The target is the helix-turn-helix domain-containing protein of Actinomycetota that resembles InsJ of insertion element IS150.

Target sequence: MGGFSMTIYDRSVRELACGLFERGLGHRAAAAHLGVPAKAVEKWFLTYRAVGRDALLDMGAHRRYDYETKVAAASAVVDGGMAGPEAMRRFGIASESPLRSWCRLYREGGAAALRPKPKGRPRKASAPATREQELEREVRRLEAQVAYLKKSIALKAELGLLPGSGRRP

Starting minibinder: MSKELERLIKEYIIEAKKLGITDYDKAELFVAMKLFDYLDENGYDDLDERHDIMYLFDILFPEFFFMLQ

Folding the sequences together gives this model.
């Protein structure tokens, strides 16, 4: 008998987790049984609850979502305040980070940001980065984050969503 | 892309640790935001391709986070 790999990406460990989920264990109990960090098993549990065993074992990498589904899920979270795990279950979304990515695009550009892009648009080269290139990218990234946060703060102030900012000395 | 993504995730986890971001949820958000910025800056406009990358991120991040502890 070959030894088990106990890495969190081993399909055999995910199969054991599915068996525990099917017996009614939640992610913390399954994680304790398997000796895997609970945060890793939580991701598997969310996938299992949303789209079932087969998607978790085949990783769900090739699932496709039409425009309307992406908008409905992102708007439910962003506009409707739905929790991400609930949106995964309601819209059949296999994984949390794709949903998070759609939500970011939706916050920045609304439903239009989720429309399919025309194919054939040139992609910037992904050449290995020098230290200087990485620093320049980091500066641009931080500048974009600051701009985004300024817009978010300004919007929240305009909408009165900063209720404690001037009223508690 | 898989090997490049692995390299980026590991690099961003190391960056998070240097900044004192040790909580799993905060580190995951930091690294995800770094990856989103990378995709935006490098012309990854096809949402199906972005989906596949971010799905793979969900698989890879926990292993590398705990491996690099």
């Amino acid at each position: 008998m070959g030894g088990f790999s106990m890495t969190i990406y081993d399909r055999s460990v995910r199969e054991l987790a599915c068996g525990l989920f099917e017996r009614g264990l939640g992610h913390r109990a399954a994680a304790a049984h398997l000796g895997v960090p609970a945060k890793a098993v939580e991701k598997w549990f969310l996938t299992y609850r949303a789209v079932g065993r087969d998607a978790l074992l085949d990783m769900g990498a090739h699932r496709r979502y039409d425009y309307e589904t992406k908008v409905a899920a992102a708007s439910a979270v962003v506009d409707g305040g739905m929790a991400g795990p609930e949106a995964m279950r309601r819209f059949g979304i296999a994984s949390e980070s794709p949903l998070r990515s759609w939500c970011r695009l939706y916050r920045e550009g609304g439903a239009a940001a989720l429309r399919p892009k025309p194919k054939g648009r040139p992609r910037k080269a992904s050449a290995p980065a020098t230290r200087e290139q990485e620093l320049e990218r980091e500066v641009r990234r931080l500048e974009a984050q600051v701009a985004y946060l300024k817009k978010s703060i300004a919007l929240k102030a305009e909408l009165g969503l900063l209720p404690g900012s001037g009223r508690r000395p | 892309m898989s090997k490049e993504l692995e390299r980026l995730i590991k690099e961003y986890i190391i960056e998070a640790k240097k900044l004192g971001i040790t909580d799993y949820d905060k580190a995951e958000l930091f690294v995800a935001m770094k990856l989103f910025d990378y995709l935006d800056e490098n012309g990854y406009d096809d949402l199906d391709e972005r989906h596949d990358i971010m799905y793979l991120f969900d698989i890879l991040f926990p292993e590398f986070f705990f491996m690099l502890q």

All structures and effects on binding described here are computed predictions, not measurements.

## Trial 1

With leucine in place of the binder's Ala32 and methionine in place of Phe36, predicted binding comes out stronger than for the starting design. Alanine hardly reaches the target's Arg100, whereas leucine rests against it and Ser97, plausibly filling empty space. Methionine keeps phenylalanine's contacts with target Ser101 and Arg104 but leaves Arg100. Both substitutions enter the reference, the best design so far.

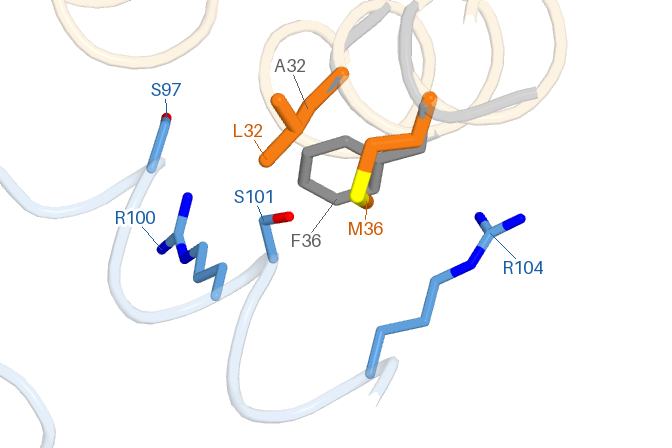
Leu32 and Met36 near target Ser97, Arg100, Ser101 and Arg104, with old side chains gray, new ones orange and target residues blue. Dashes in these pictures mark polar contacts in a single prediction; the text follows the consensus of the predictions, so the two can differ.

## Trial 2

Glutamate in place of the binder's Met33, glutamine in place of Tyr55: predicted binding is up on the reference. Glutamate forms a salt bridge with target Arg104, which methionine only grazes. Glutamine gives up tyrosine's packing around target Met59 and Ser95 and hydrogen-bonds to the backbone of Gly60. Either could account for the gain, and both carry forward.

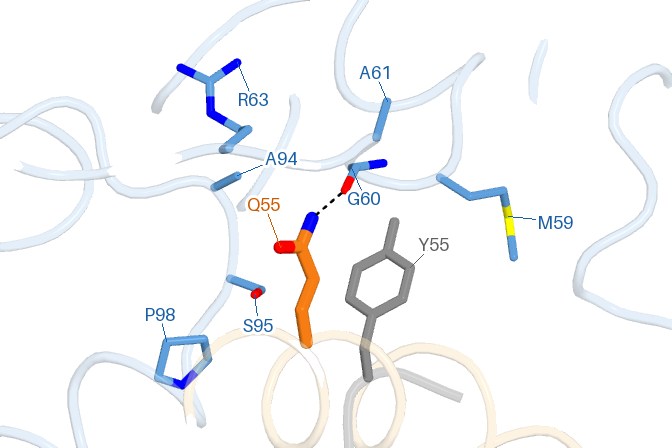
Glutamine replacing Tyr55, near target Met59, Gly60 and Ser95.

## Trial 3

With tryptophan introduced in place of the binder's Tyr38 and valine in place of Leu47, predicted affinity falls sharply. Tyr38 has no lasting target contact, while Leu47 lies against target Leu114. Shortening Leu47 may weaken that hydrophobic contact, or tryptophan may disturb the fold, but the variant cannot be placed reliably enough to tell. The reference stands.

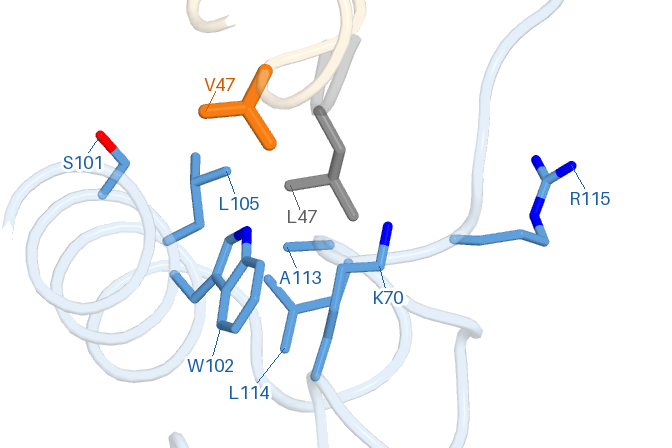
Valine replacing Leu47, near target Trp102, Leu105 and Leu114.

## Trial 4

With aspartate in place of both Glu28 and His51 of the binder, and glutamate in place of Gln55, modelled binding comes out stronger. Asp28 retains salt bridges to target Lys43 and Arg100, and Glu55 retains the bond to Gly60. Position 51 changes most, trading contacts with target Arg63, Tyr65 and Pro98 for a salt bridge to Lys70 and a hydrogen bond to Trp102. A carboxylate suits both partners, though its contribution is not isolated. All three substitutions join the reference.

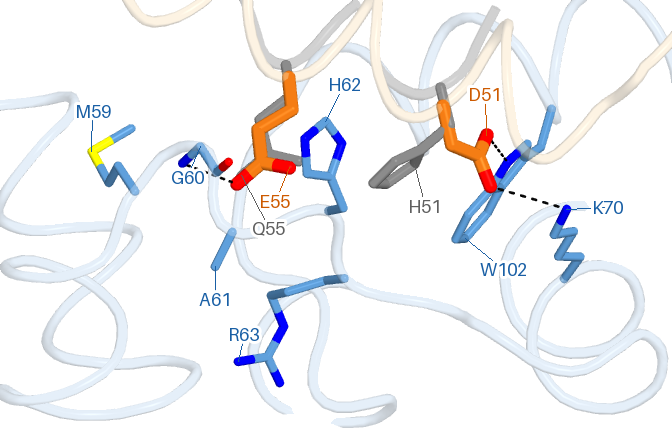
Asp51 and Glu55 near target Gly60, Lys70 and Trp102.

## Trial 5

Arginine in place of the binder's Pro62, lysine in place of Glu63: predicted binding is far down. Proline sits against target Ala40 and Lys43, and glutamate against Thr7 and Tyr9. Neither replacement holds any contact, and the binder shifts. Added positive charge near the target's Lys43 is a plausible cause, as is losing proline's shape. Neither is kept.

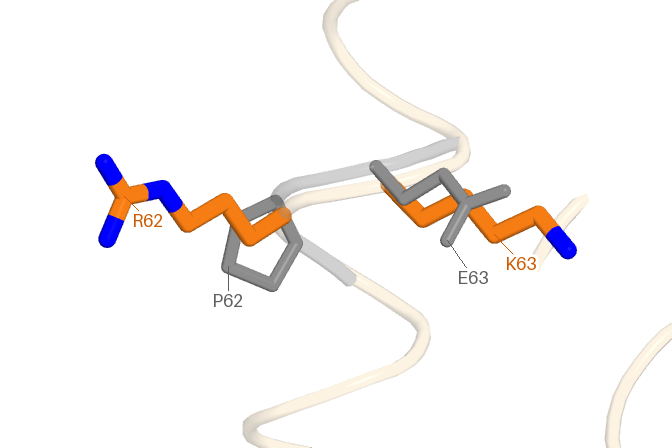
Arg62 and Lys63, with the old binder laid onto the new pose.

## Trial 6

With valine introduced in place of the binder's Tyr24 and glutamate in place of Asp58, predicted affinity holds steady. Valine still touches target Lys39 but no longer Lys43. Glutamate preserves the salt bridge to Lys43 and hydrogen bonds to target Ser97 and the Glu96 backbone, so much of aspartate's role seems to survive. The reference is unchanged.

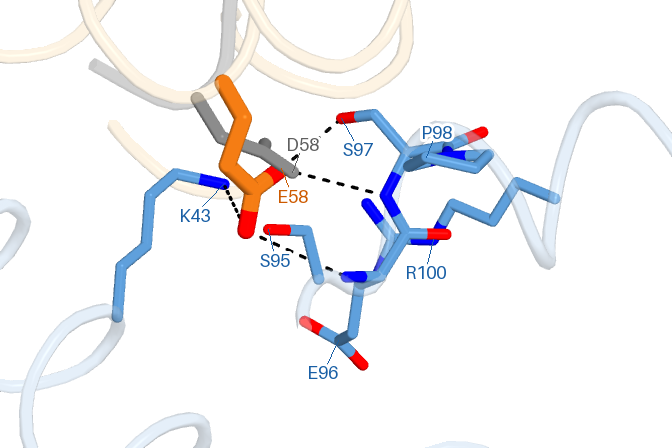
Glutamate replacing Asp58, near target Lys43, Glu96 and Ser97.

## Trial 7

With leucine in place of the binder's Lys17 and methionine in place of Glu33, computed binding comes out about equal to the reference. Position 17 stays out of contact. Restoring methionine removes a salt bridge to target Arg104 at no evident cost, hinting that trial 2 owed more to position 55. The reference keeps Lys17 and Glu33.

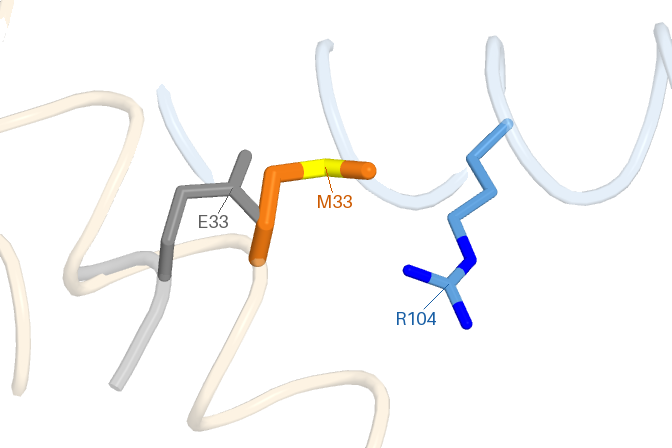
Methionine replacing Glu33, beside target Arg104.

## Trial 8

Serine in place of the binder's Asp48, glycine in place of Pro62: predicted binding is far below the reference. The binder docks differently, with serine hydrogen-bonding to target Trp102 and the salt bridge to Arg64 gone. Glycine scarcely touches target Ala40. Pro62 is also lost in trial 5, which suggests it matters, although neither trial changes it alone. Both substitutions are dropped.

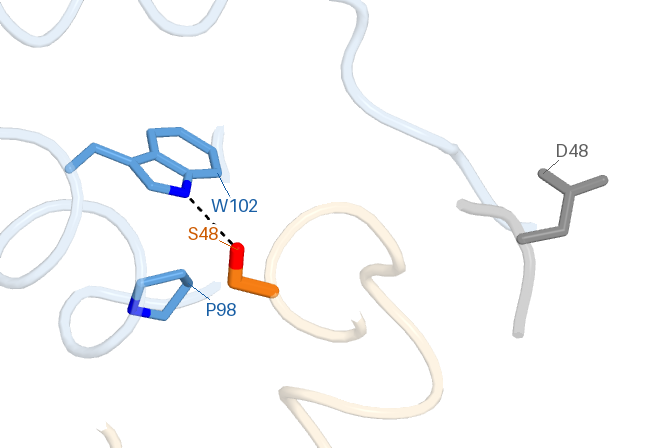
Serine replacing Asp48, near target Pro98 and Trp102, with the old binder laid onto the new pose.

## Trial 9

With glutamine introduced in place of the binder's Asp25, histidine in place of Asp58 and tryptophan in place of Leu68, predicted affinity falls steeply. The aspartates pair with target Lys39 (Asp25) and with Lys43 and Arg100 (Asp58), while Leu68 makes no stable contact. Removing both charges may be responsible, but no dependable complex emerges to show it. None is retained.

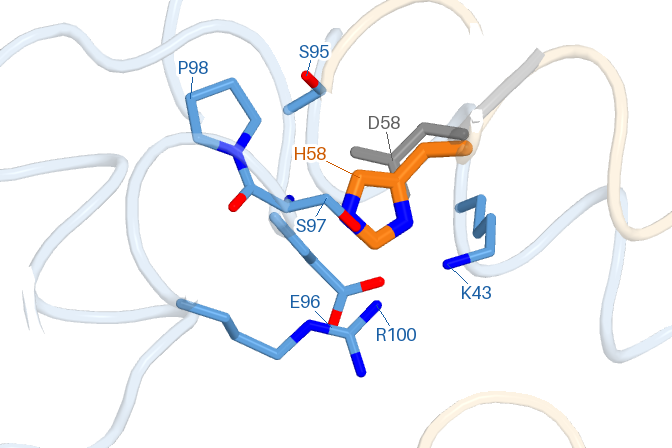
Histidine replacing Asp58, near target Lys43, Ser97 and Arg100, with the variant laid onto the earlier pose.

## Trial 10

With glutamine in place of the binder's Leu32, histidine in place of Tyr44 and valine in place of Phe66, modelled binding comes out weaker. Glutamine keeps leucine's partners and adds a hydrogen bond to target Ser97, which may not repay burying a polar group. Histidine loses target Arg123, and valine keeps Pro37 but loses Lys39. Any of these could contribute, and the reference stands.

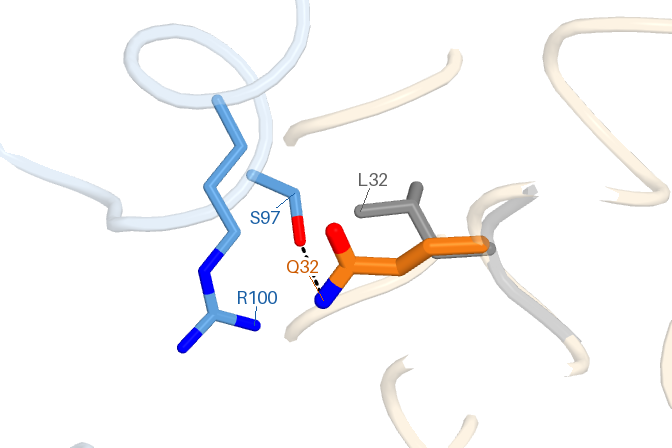
Glutamine replacing Leu32, near target Ser97 and Arg100, with the old binder laid onto the new pose.

## Trial 11

Lysine in place of the binder's Asp40, tyrosine in place of Asp52: predicted binding is flat. Position 40 loses its salt bridge to target Arg104 but also its unfavorable closeness to Glu108. Tyrosine still leans on target His62, without aspartate's hydrogen bond to it or salt bridge to Arg64. New backbone hydrogen bonds nearby may compensate. Neither substitution carries forward.

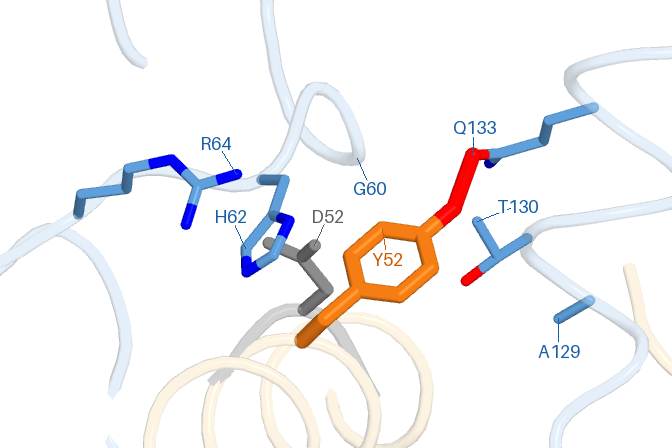
Tyrosine replacing Asp52, near target His62 and Arg64.

## Trial 12

With leucine introduced in place of the binder's Asp40 and glutamine in place of Glu41, expected affinity holds steady. Position 41 has no persistent contact either way. The salt bridge from position 40 again appears dispensable, perhaps because binder Glu33 and Asp37 already pair with target Arg104. The reference remains.

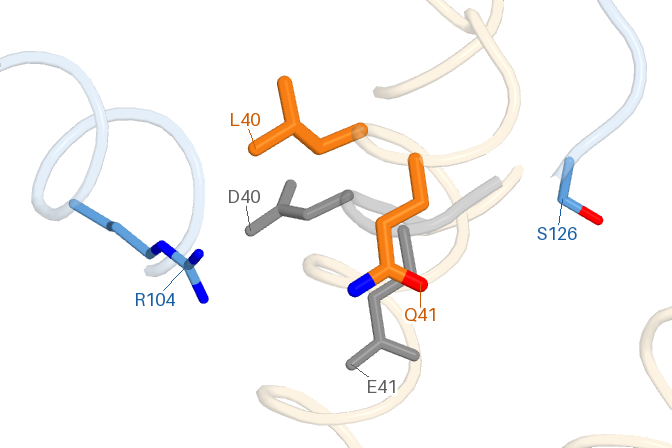
Leu40 and Gln41 near target Arg104 and Ser126.

## Trial 13

With leucine in place of the binder's Glu4 and tryptophan in place of Asp58, predicted binding comes out about level. Position 4 stays off the interface. Tryptophan gives up aspartate's salt bridges and hydrogen bonds, but lies against target Lys43, Leu46 and Ser95 through Ser97 and hydrogen-bonds to Thr47. Packing can apparently replace charge here, so losing Asp58's charge alone is unlikely to explain trial 9. Neither is adopted.

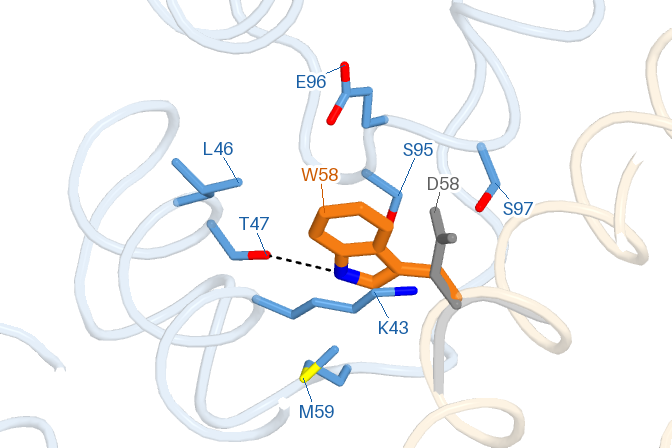
Tryptophan replacing Asp58, near target Lys43, Leu46 and Thr47, with the old binder laid onto the new pose.

## Trial 14

Asparagine in place of the binder's Tyr44, alanine in place of Glu49: computed binding is flat against the reference, which stays. Tyrosine's packing and glutamate's salt bridge with target Arg123 both disappear. That loop contact seems to add little, making position 44 a less likely cause of the decline in trial 10.

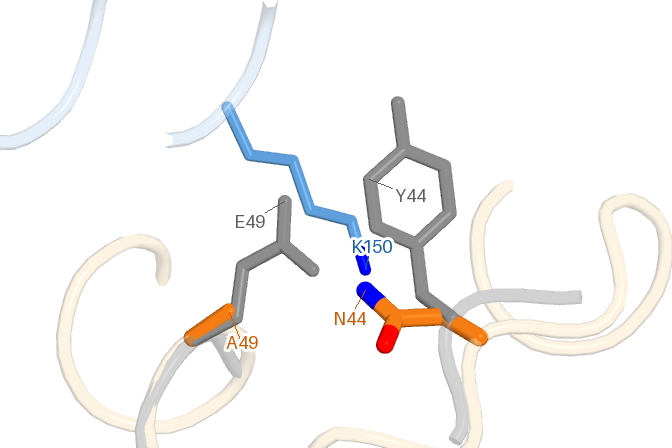
Asn44 and Ala49 with target Lys150, the old binder laid onto the new pose.

## Trial 15

With phenylalanine introduced in place of the binder's Tyr24, methionine in place of Leu32 and leucine in place of Met67, predicted affinity is essentially unchanged. Phenylalanine keeps target Lys39 and Lys43, suggesting the hydroxyl is unnecessary. Methionine holds target Arg100 but releases Ser97, and Leu67 newly reaches Tyr148 without evident benefit. The reference stands.

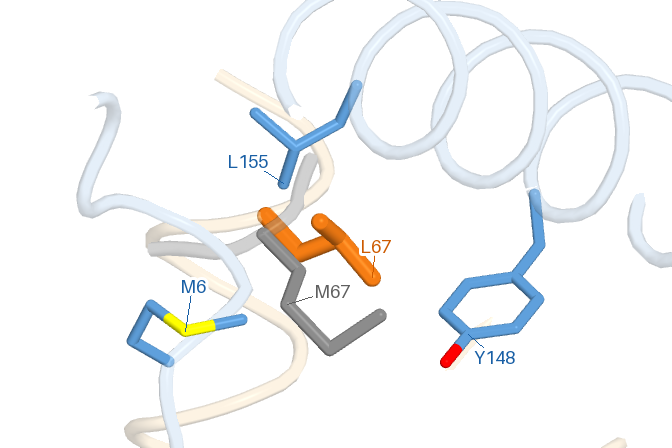
Leucine replacing Met67, near target Met6, Tyr148 and Leu155.

## Trial 16

With glutamine in place of the binder's Arg7 and threonine in place of Tyr44, modelled binding comes out about equal. Arg7 makes no consistent contact, and glutamine only brushes target Gln145. Threonine loses target Arg123, again without apparent penalty. Neither is kept.

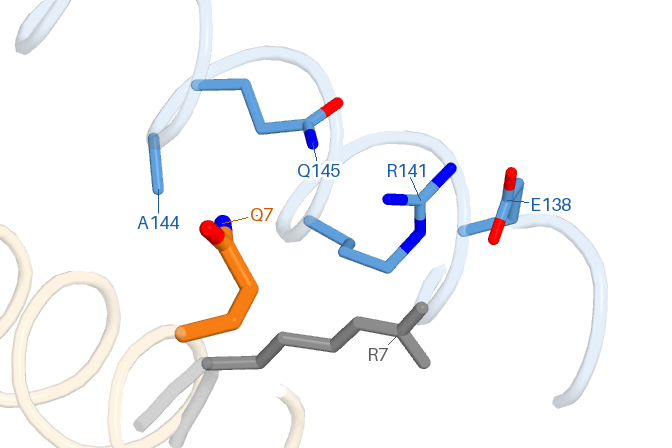
Glutamine replacing Arg7, near target Arg141 and Gln145.

## Trial 17

Isoleucine in place of the binder's Met54, tyrosine in place of Glu63: predicted binding is flat, and neither is adopted. Isoleucine keeps target Ser97 and Pro98 but loses Ser101. Tyrosine stays against target Tyr9 and exchanges Thr7 for Ser5. Position 63 therefore seems not to need a negative charge, which points to position 62 or the added positive charges in trial 5.

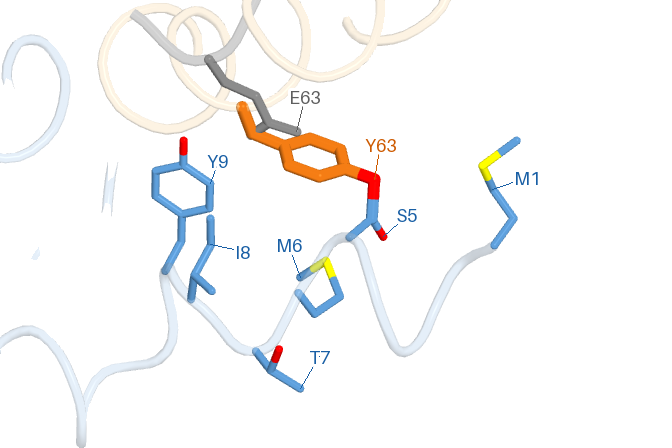
Tyrosine replacing Glu63, near target Ser5, Thr7 and Tyr9.

## What the predictions favor

The best design is that of trial 4, predicted to bind far better than the start. Its substitutions are Asp28, Leu32, Glu33, Met36, Asp51 and Glu55.

Final sequence: MSKELERLIKEYIIEAKKLGITDYDKADLFVLEKLMDYLDENGYDDLDERDDIMELFDILFPEFFFMLQ

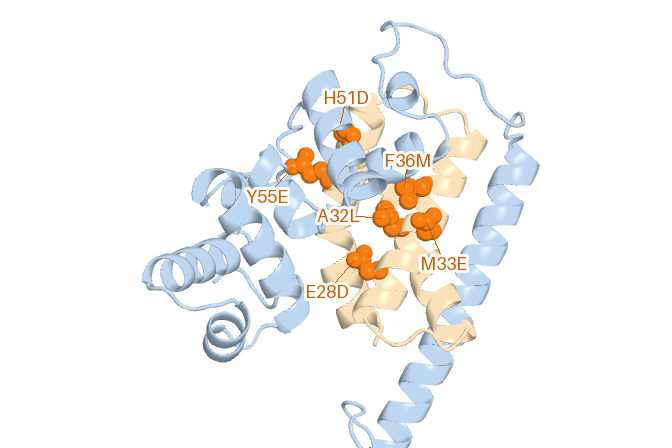
The final complex, with the target pale blue, the binder pale orange and side chains that differ from the start as orange spheres.

The predictions favor an acidic face on the binder's second and third helices against this basic target surface. Binder Asp25 meets Lys39, Asp28 meets Lys43 and Arg100, Asp37 meets Arg104, Asp48 meets Arg64, and Asp51 meets Lys70 and Trp102. Position 55 favors glutamine or glutamate bonded to the target's Gly60 backbone. Position 58 accepts either acid, or tryptophan.

Among these charges, the favored binder packs leucine or methionine at 32 against target Arg100, Met36 against Ser101 and Arg104, methionine or isoleucine at 54 against Pro98, Leu47 against Leu114, Pro62 against Ala40 and Lys43, and Phe66 against Pro37 and Lys39. Binder positions 24, 33, 40, 41, 44, 49 and 52 tolerate the replacements tried in trials with level outcomes.

The predictions argue against replacing the binder's Pro62, making positions 62 and 63 basic, removing the charge at 25 or 48, shortening Leu47 or Phe66, putting a polar residue at 32, or adding tryptophan at 38 or 68. Each warning comes from combined substitutions, so the individual causes remain inferred.